# Reshaping a minibinder for ADP-ribose pyrophosphatase

The target is ADP-ribose pyrophosphatase from Bacillaceae: MKRYKVAVAVMVINAEDEFLLVKSRRGWEFPGGFIEDEEAIKDAAIREVKEESGINIELMKFLGLEQDIERTTCVFLFKGRPVSGKLTSSYETEDVGYYPLDEVMNMISIEHFKERIFRCLNDEEIPSIITR

The starting design is a 73-residue minibinder: MKKLGYLFFYIEPSGYLYLDDDKIVIDLSEIPRPPDLTDEQKEEALKKFDGDTIPVKYKGKDYFLIVIRVVEK

Here is the predicted structure of the unmutated complex.
């Protein structure tokens, strides 16, 4: 057994079926990050979305878990919806926005992030448990 | 016939958990269960914890427990 650092990522979808994306050094991705000391994982998900995008969310459901062996990271994925706030980039994010699925699939450069989206949209596959 | 299962993860307060490298280990035997509940009542309680964290002690150490309900194919 190895020690994995716990992270969260949130698929935030608005009432227009658009996805909230943030632009980091890795390109466009779902908002997320590592949990902090003594922080409940759902609180981390809400905090990361607020910090990176300015958006307050309500979490809707758990979508899955991704184990990254090379990076020793375990990502807990949630679905959320916006409830308030204004799109605001953070110091760590170059840009933020809502995009429809077809634009999202062209914007995301990391292939396993694209695969994540397809799994998260398939109700028969969630919750998904993935090891990479 | 589909069978309900549960995944249980013990997260250290520092934000780490332990996993096997090539798969996620499911250990149903180590979950504290409320006494005197029917299987139906246990299932309802676990639905409440789907993705929620519960502070617990496990083998003498503090953790956050996450319980994830899954359905076997």
């Amino acid at each position: 057994m190895k020690r994995y650092k716990v992270a969260v990522a949130v698929m935030v979808i608005n009432a227009e079926d658009e996805f909230l994306l943030v632009k980091s050094r890795r390109g466009w991705e779902f908002p997320g990050g590592f949990i902090e000391d003594e922080e409940a994982i759902k609180d981390a998900a809400i905090r990361e979305v607020k910090e990176e995008s300015g958006i307050n969310i309500e979490l809707m459901k758990f979508l899955g878990l991704e184990q990254d062996i090379e990076r020793t990271t375990c990502v807990f994925l949630f679905k959320g919806r916006p409830v308030s706030g204004k799109l605001t980039s953070s110091y760590e994010t170059e840009d933020v926005g809502y995009y429809p699925l077809d634009e999202v699939m062209n914007m995301i450069s990391i292939e396993h992030f694209k695969e994540r989206i397809f799994r998260c949209l398939n109700d028969e596959e969630i919750p998904s448990i993935i090891t990479r | 016939m589909k069978k309900l299962g549960y995944l249980f993860f013990y997260i250290e307060p520092s934000g780490y958990l332990y996993l096997d490298d090539d798969k996620i280990v499911i250990d149903l035997s180590e979950i504290p269960r409320p006494p005197d509940l029917t299987d139906e009542q246990k299932e309802e309680a676990l639905k409440k914890f789907d993705g929620d964290t519960i502070p617990v002690k496990y083998k003498g150490k503090d953790y956050f427990l996450i319980v994830i309900r899954v359905v076997e194919k």

The site includes an exposed strand of the target, K2 to V6, which pairs with the binder's second strand through backbone hydrogen bonds. Beside it, the target presents a hydrophobic surface that includes I41, F62, L65, C74, F76 and I129, with charged residues such as E38 and K42 nearby. All structures and outcomes here are computed, not measured, so they may be mistaken.

## 1. L17I + L19T

The mutant L17I + L19T scores below the starting design, which remains the running best. Both leucines lie on the pairing strand, L17 against target V6, C74 and F76, and L19 against target Y4, Q67 and C74. The mutant has no reliably modelled placement, and the effects of its two swaps cannot be separated.

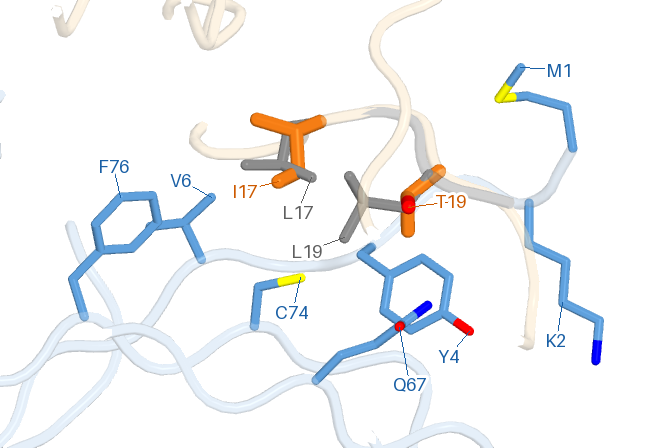
L17I + L19T is shown with old side chains in gray, new ones in orange, and target residues including Y4, V6, Q67, C74 and F76 in blue. In every panel, a dashed line is a polar contact in that particular model; some don't hold up in repeat predictions, and the text doesn't count them.

## 2. P13R + D22M

With P13R + D22M, both in loops, the design scores about level with the running best, and neither swap is kept. R13 retains the backbone hydrogen bond to target E38 and adds a salt bridge, while M22 makes no lasting contact. Losses elsewhere may offset the gain, including the backbone bond from binder L19 to target K2.

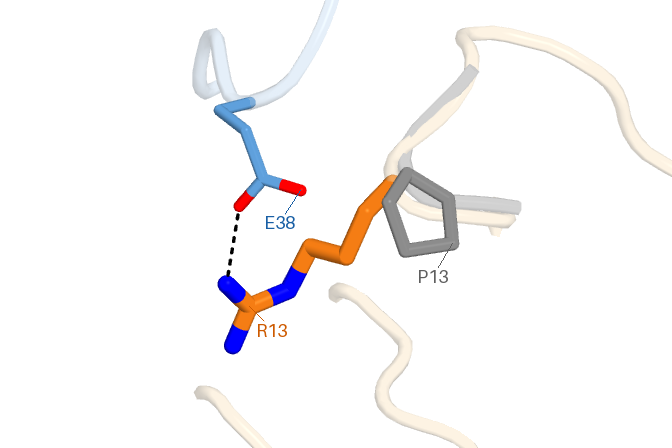
P13R is shown beside target E38.

## 3. Y16S + I68L

Y16S + I68L scores far below the running best, with no dependable binding geometry. On the pairing strand, Y16 lies across target R3, Y4 and K5, a span serine is too small to cover. That could explain the drop, but so could reshaping fourth-strand I68, which meets target F62.

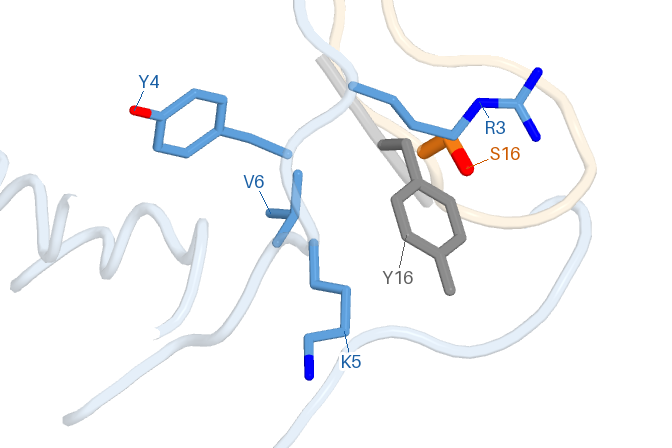
Y16S is shown along target R3 to V6.

## 4. L17I

On its own, L17I scores far below the running best and cannot be placed with confidence. Isoleucine matches leucine in size and hydrophobicity but branches closer to the backbone, so the patch formed by target V6, C74 and F76 appears to select for shape.

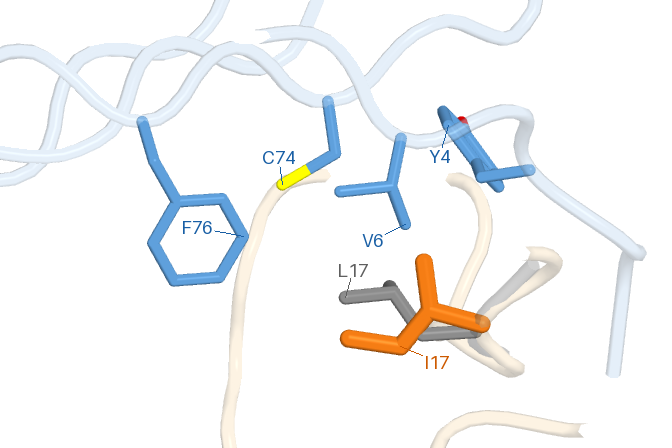
L17I faces target Y4, V6, C74 and F76.

## 5. G51E

The loop swap G51E scores far below the running best. Glycine only grazes target I41, K42 and F78, yet the mutant finds no clear placement. Direct contacts do not explain this; the loop may need glycine's small size or backbone freedom.

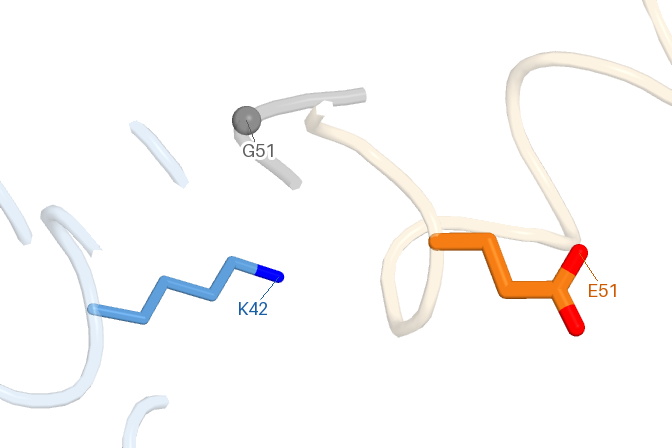
G51E is overlaid on the earlier design's pose near target K42.

## 6. I11M

I11M, on the first strand, also scores far below the running best, leaving the complex uncertain. Isoleucine rests against target V6 and is well suited to strands. The longer, more flexible methionine may support that edge less well.

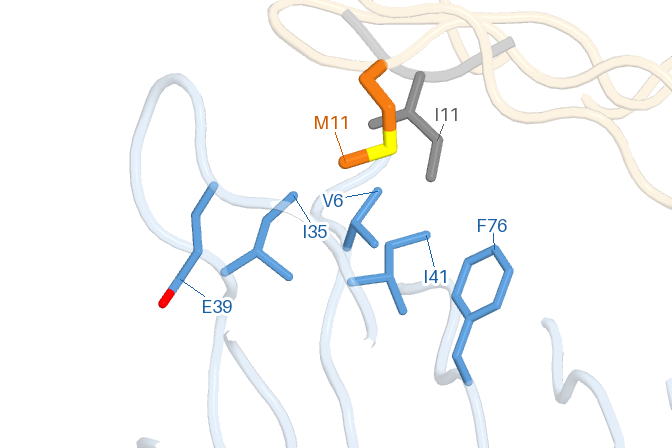
I11M is shown among target V6, I35, E39, I41 and F76.

## 7. D21M

The D21M mutant scores far below the running best and lacks a trustworthy placement. The loop aspartate forms a salt bridge with target K2 and a hydrogen bond with target Y4. Methionine replaces neither, which plausibly accounts for the drop.

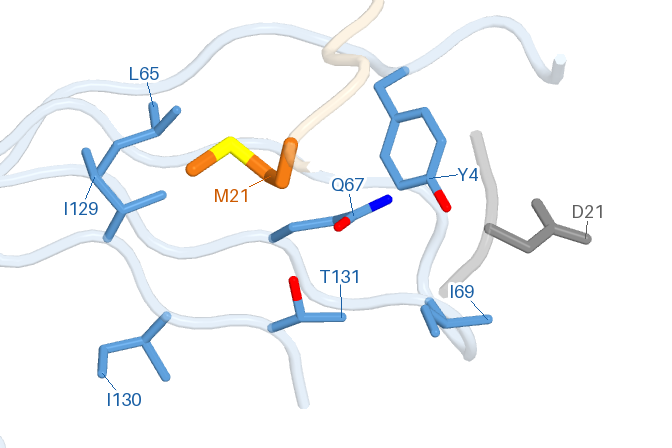
D21M is overlaid on the earlier design's pose, with target residues including Y4, Q67, I69 and I129.

## 8. F49P + I66V

Together, F49P + I66V score above the running best, and both swaps are carried forward. In the loop, P49 brushes target K42, where F49 had no stable contact. On the fourth strand, V66 still meets target I41 but no longer reaches F76.

Binder D50 now rests on target F62, and binder T53 shifts from target I41 to A40. Proline may settle the loop into a more useful shape, though neither swap is tested alone.

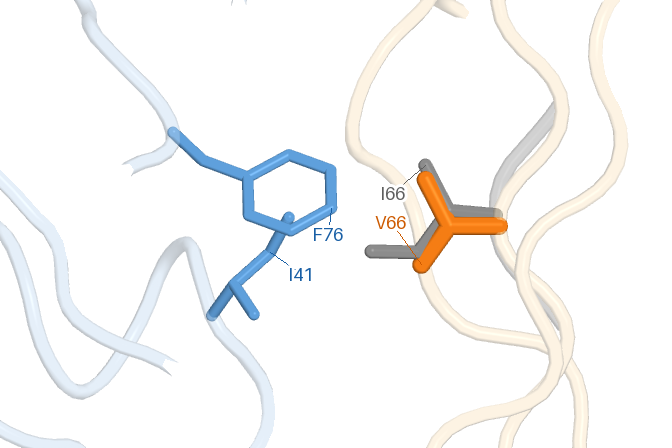
I66V is shown with target I41 and F76.

## 9. L17Y

L17Y scores far below the new running best, and no convincing complex emerges. Tyrosine's ring and hydroxyl probably fit poorly where leucine nestles against target V6, C74 and F76.

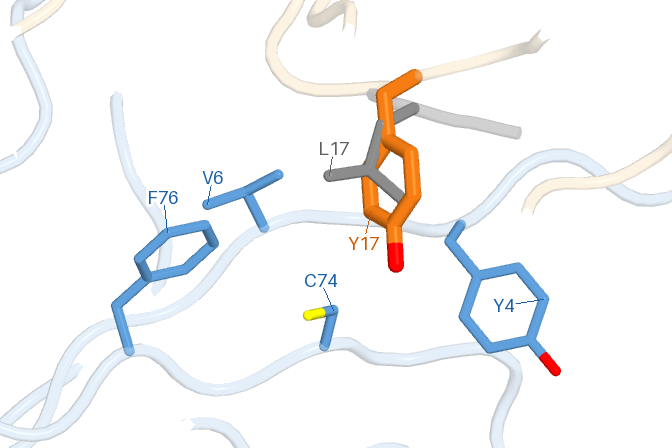
L17Y is shown against target Y4, V6, C74 and F76.

## 10. L19T

With L19T alone, the design scores below the running best. Threonine preserves the backbone bond to target K2 and the packing against Y4, but loses target Q67 and C74. Leucine's longer nonpolar reach seems to add something beyond strand pairing.

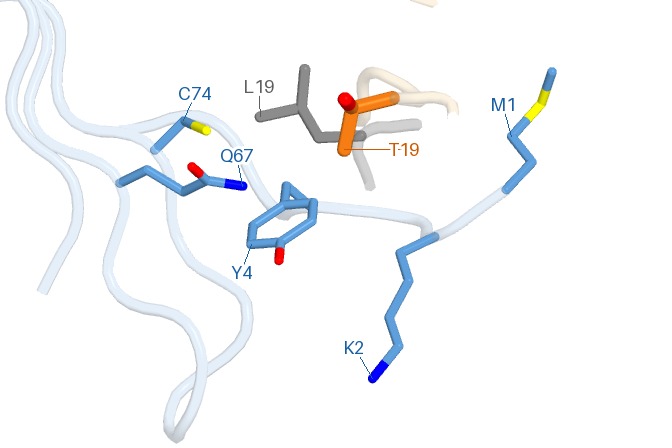
L19T is shown with target M1, K2, Y4, Q67 and C74.

## 11. L19S

L19S likewise scores below the running best. Serine keeps the contacts with target K2 and Y4, but trades packing against Q67 and C74 for a hydrogen bond to Q67. A salt bridge from binder K73 to target E125 also disappears. The new polar contact apparently does not repay these losses.

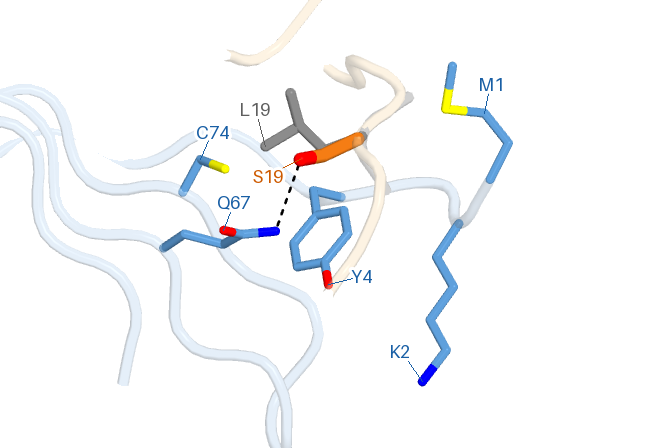
L19S sits among target M1, K2, Y4, Q67 and C74.

## 12. L17N + R69Y

The pair L17N + R69Y scores far below the running best and has no reliable placement. Asparagine brings a polar amide to leucine's hydrophobic patch, whereas fourth-strand R69 only skims target P127. Earlier mutants make position 17 the likelier cause, without clearing R69Y.

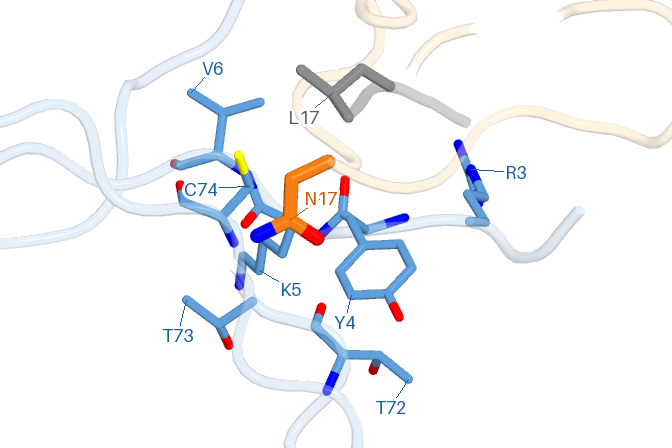
L17N is overlaid on the earlier design's pose beside target R3 to V6 and T72 to C74.

## 13. S14D + D20F

S14D + D20F scores roughly even with the running best and is not kept. These loop swaps give D14 a salt bridge to target R3 and replace D20's hydrogen bond to target M1 with packing by F20. Binder V70 gains target I129, but binder L17 loses target C74, so the changes may cancel.

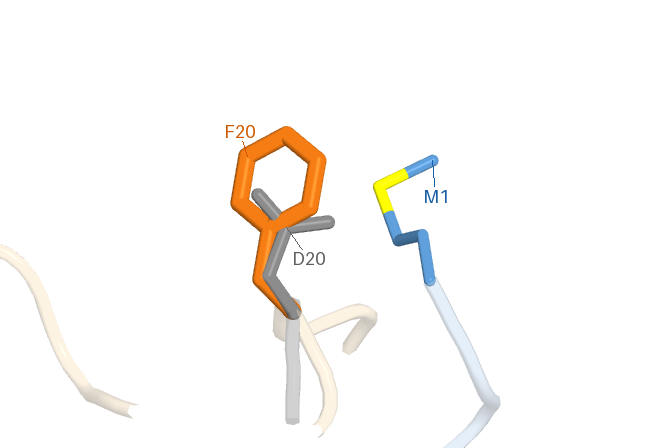
D20F is shown next to target M1.

## 14. E12Y

E12Y scores far below the running best, with its position on the target unresolved. First-strand E12 forms a salt bridge with target R3 in the starting design, but only grazes it in the running best. So faint a contact explains little; added bulk or lost charge may matter.

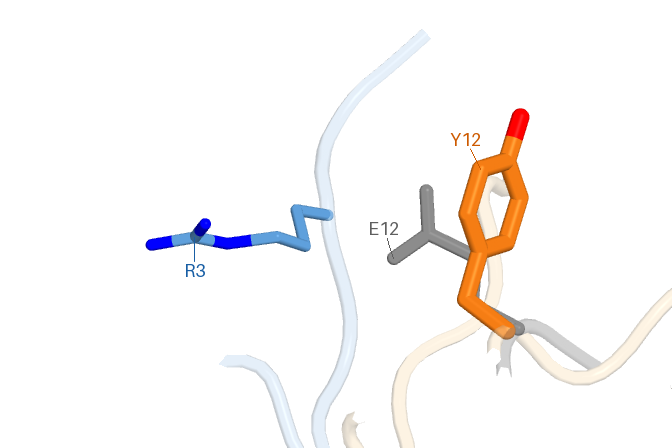
E12Y is shown near target R3.

## 15. E12I + T53E

Combining E12I + T53E gives a mutant that scores far below the running best and has no well-defined placement. One swap removes a negative charge near target R3, and the other adds one where loop residue T53 meets target A40. Either could be responsible.

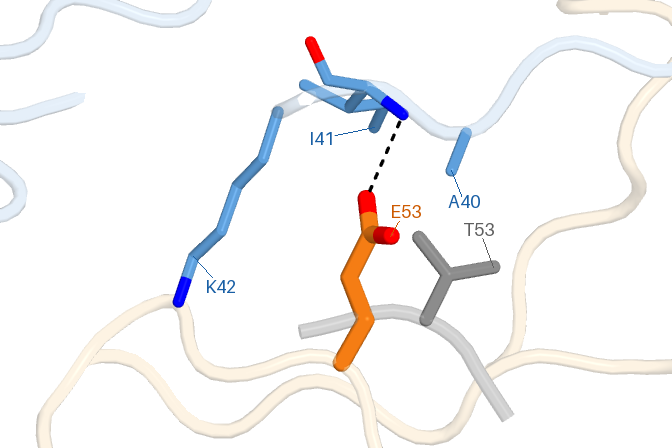
T53E is shown beside target A40, I41 and K42.

## 16. E12D

E12D scores above the running best and is carried forward. The shorter aspartate keeps the charge but has no persistent target contact, so any benefit is probably indirect. Binder D22 gains a hydrogen bond to target Y4 and packing against I69, and binder V70 reaches target I129. These gains may outweigh the contacts that binder I11, L19 and I24 lose with target F76, Q67 and L65, respectively.

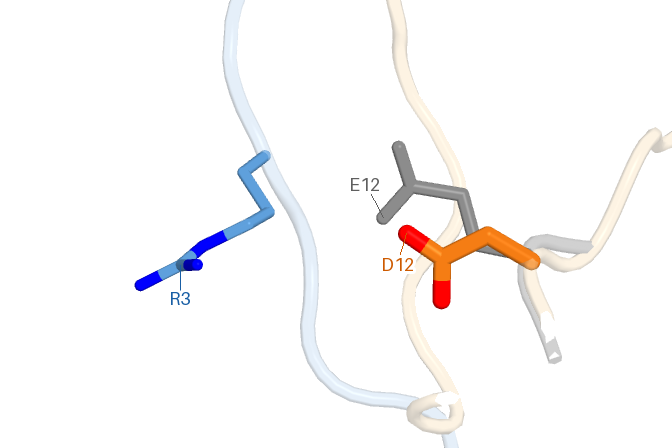
E12D is shown with target R3.

## 17. L17I + I24V

The mutant L17I + I24V scores far below the running best. I17 keeps its backbone bond to target Y4 but stops packing against Y4 and C74. Loop residue V24 adds contact with target L65 and a backbone hydrogen bond to Q67, while binder D22 loses its hydrogen bond to target Y4. The result fits a preference for leucine at 17, although I24V may contribute.

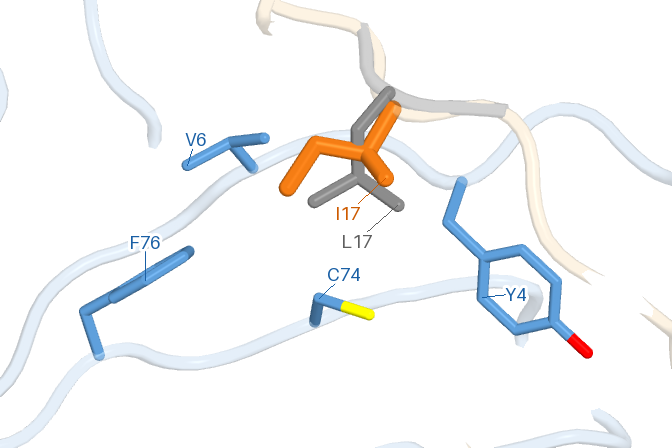
L17I is drawn with target Y4, V6, C74 and F76.

## 18. Y16W + D50Q

Y16W + D50Q scores far below the running best. W16 still covers target R3, Y4 and K5, and Q50 still meets target F62, so their own contacts do not explain the drop. Either swap may disturb the surrounding fit: binder F9 loses target F76, and binder L17 loses its packing against target Y4.

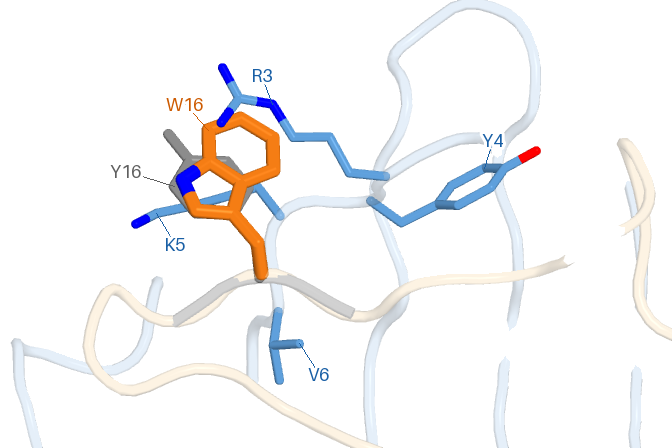
Y16W lies along target R3 to V6.

## What the target wants from a binder

The best design carries E12D + F49P + I66V and scores far above the start, with a confidently predicted interface: MKKLGYLFFYIDPSGYLYLDDDKIVIDLSEIPRPPDLTDEQKEEALKKPDGDTIPVKYKGKDYFLVVIRVVEK

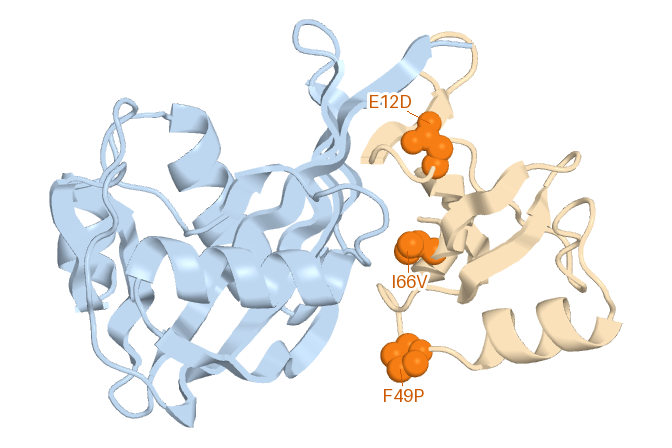
The final complex shows the target in pale blue, the binder in pale orange, and the side chains changed by E12D + F49P + I66V as orange spheres.

The predictions favor a binder strand, G15 to L19, paired with target K2 to V6. Its clearest requirement is leucine at 17, against target Y4, V6, C74 and F76. Leucine also outperforms small polar residues at 19, and isoleucine outperforms methionine at neighboring strand position 11. Tyrosine is the safer choice at 16, though that evidence comes only from double mutants.

Around this core, the favored design sets hydrophobic L7, I24 and V70 against target I129, F9 against target L65 and F76, V66 against target I41, and I68 against target F62. Loop aspartates answer the target's lysines: binder D52 pairs with K42, while K2 pairs with binder D21 at the start and D22 at the end.

The predictions also favor aspartate at 12, glycine at 51, and P49 together with V66. They argue against changing the shape of residue 17, removing the acid at 12 or 21, and assuming that a residue with little target contact is free to vary.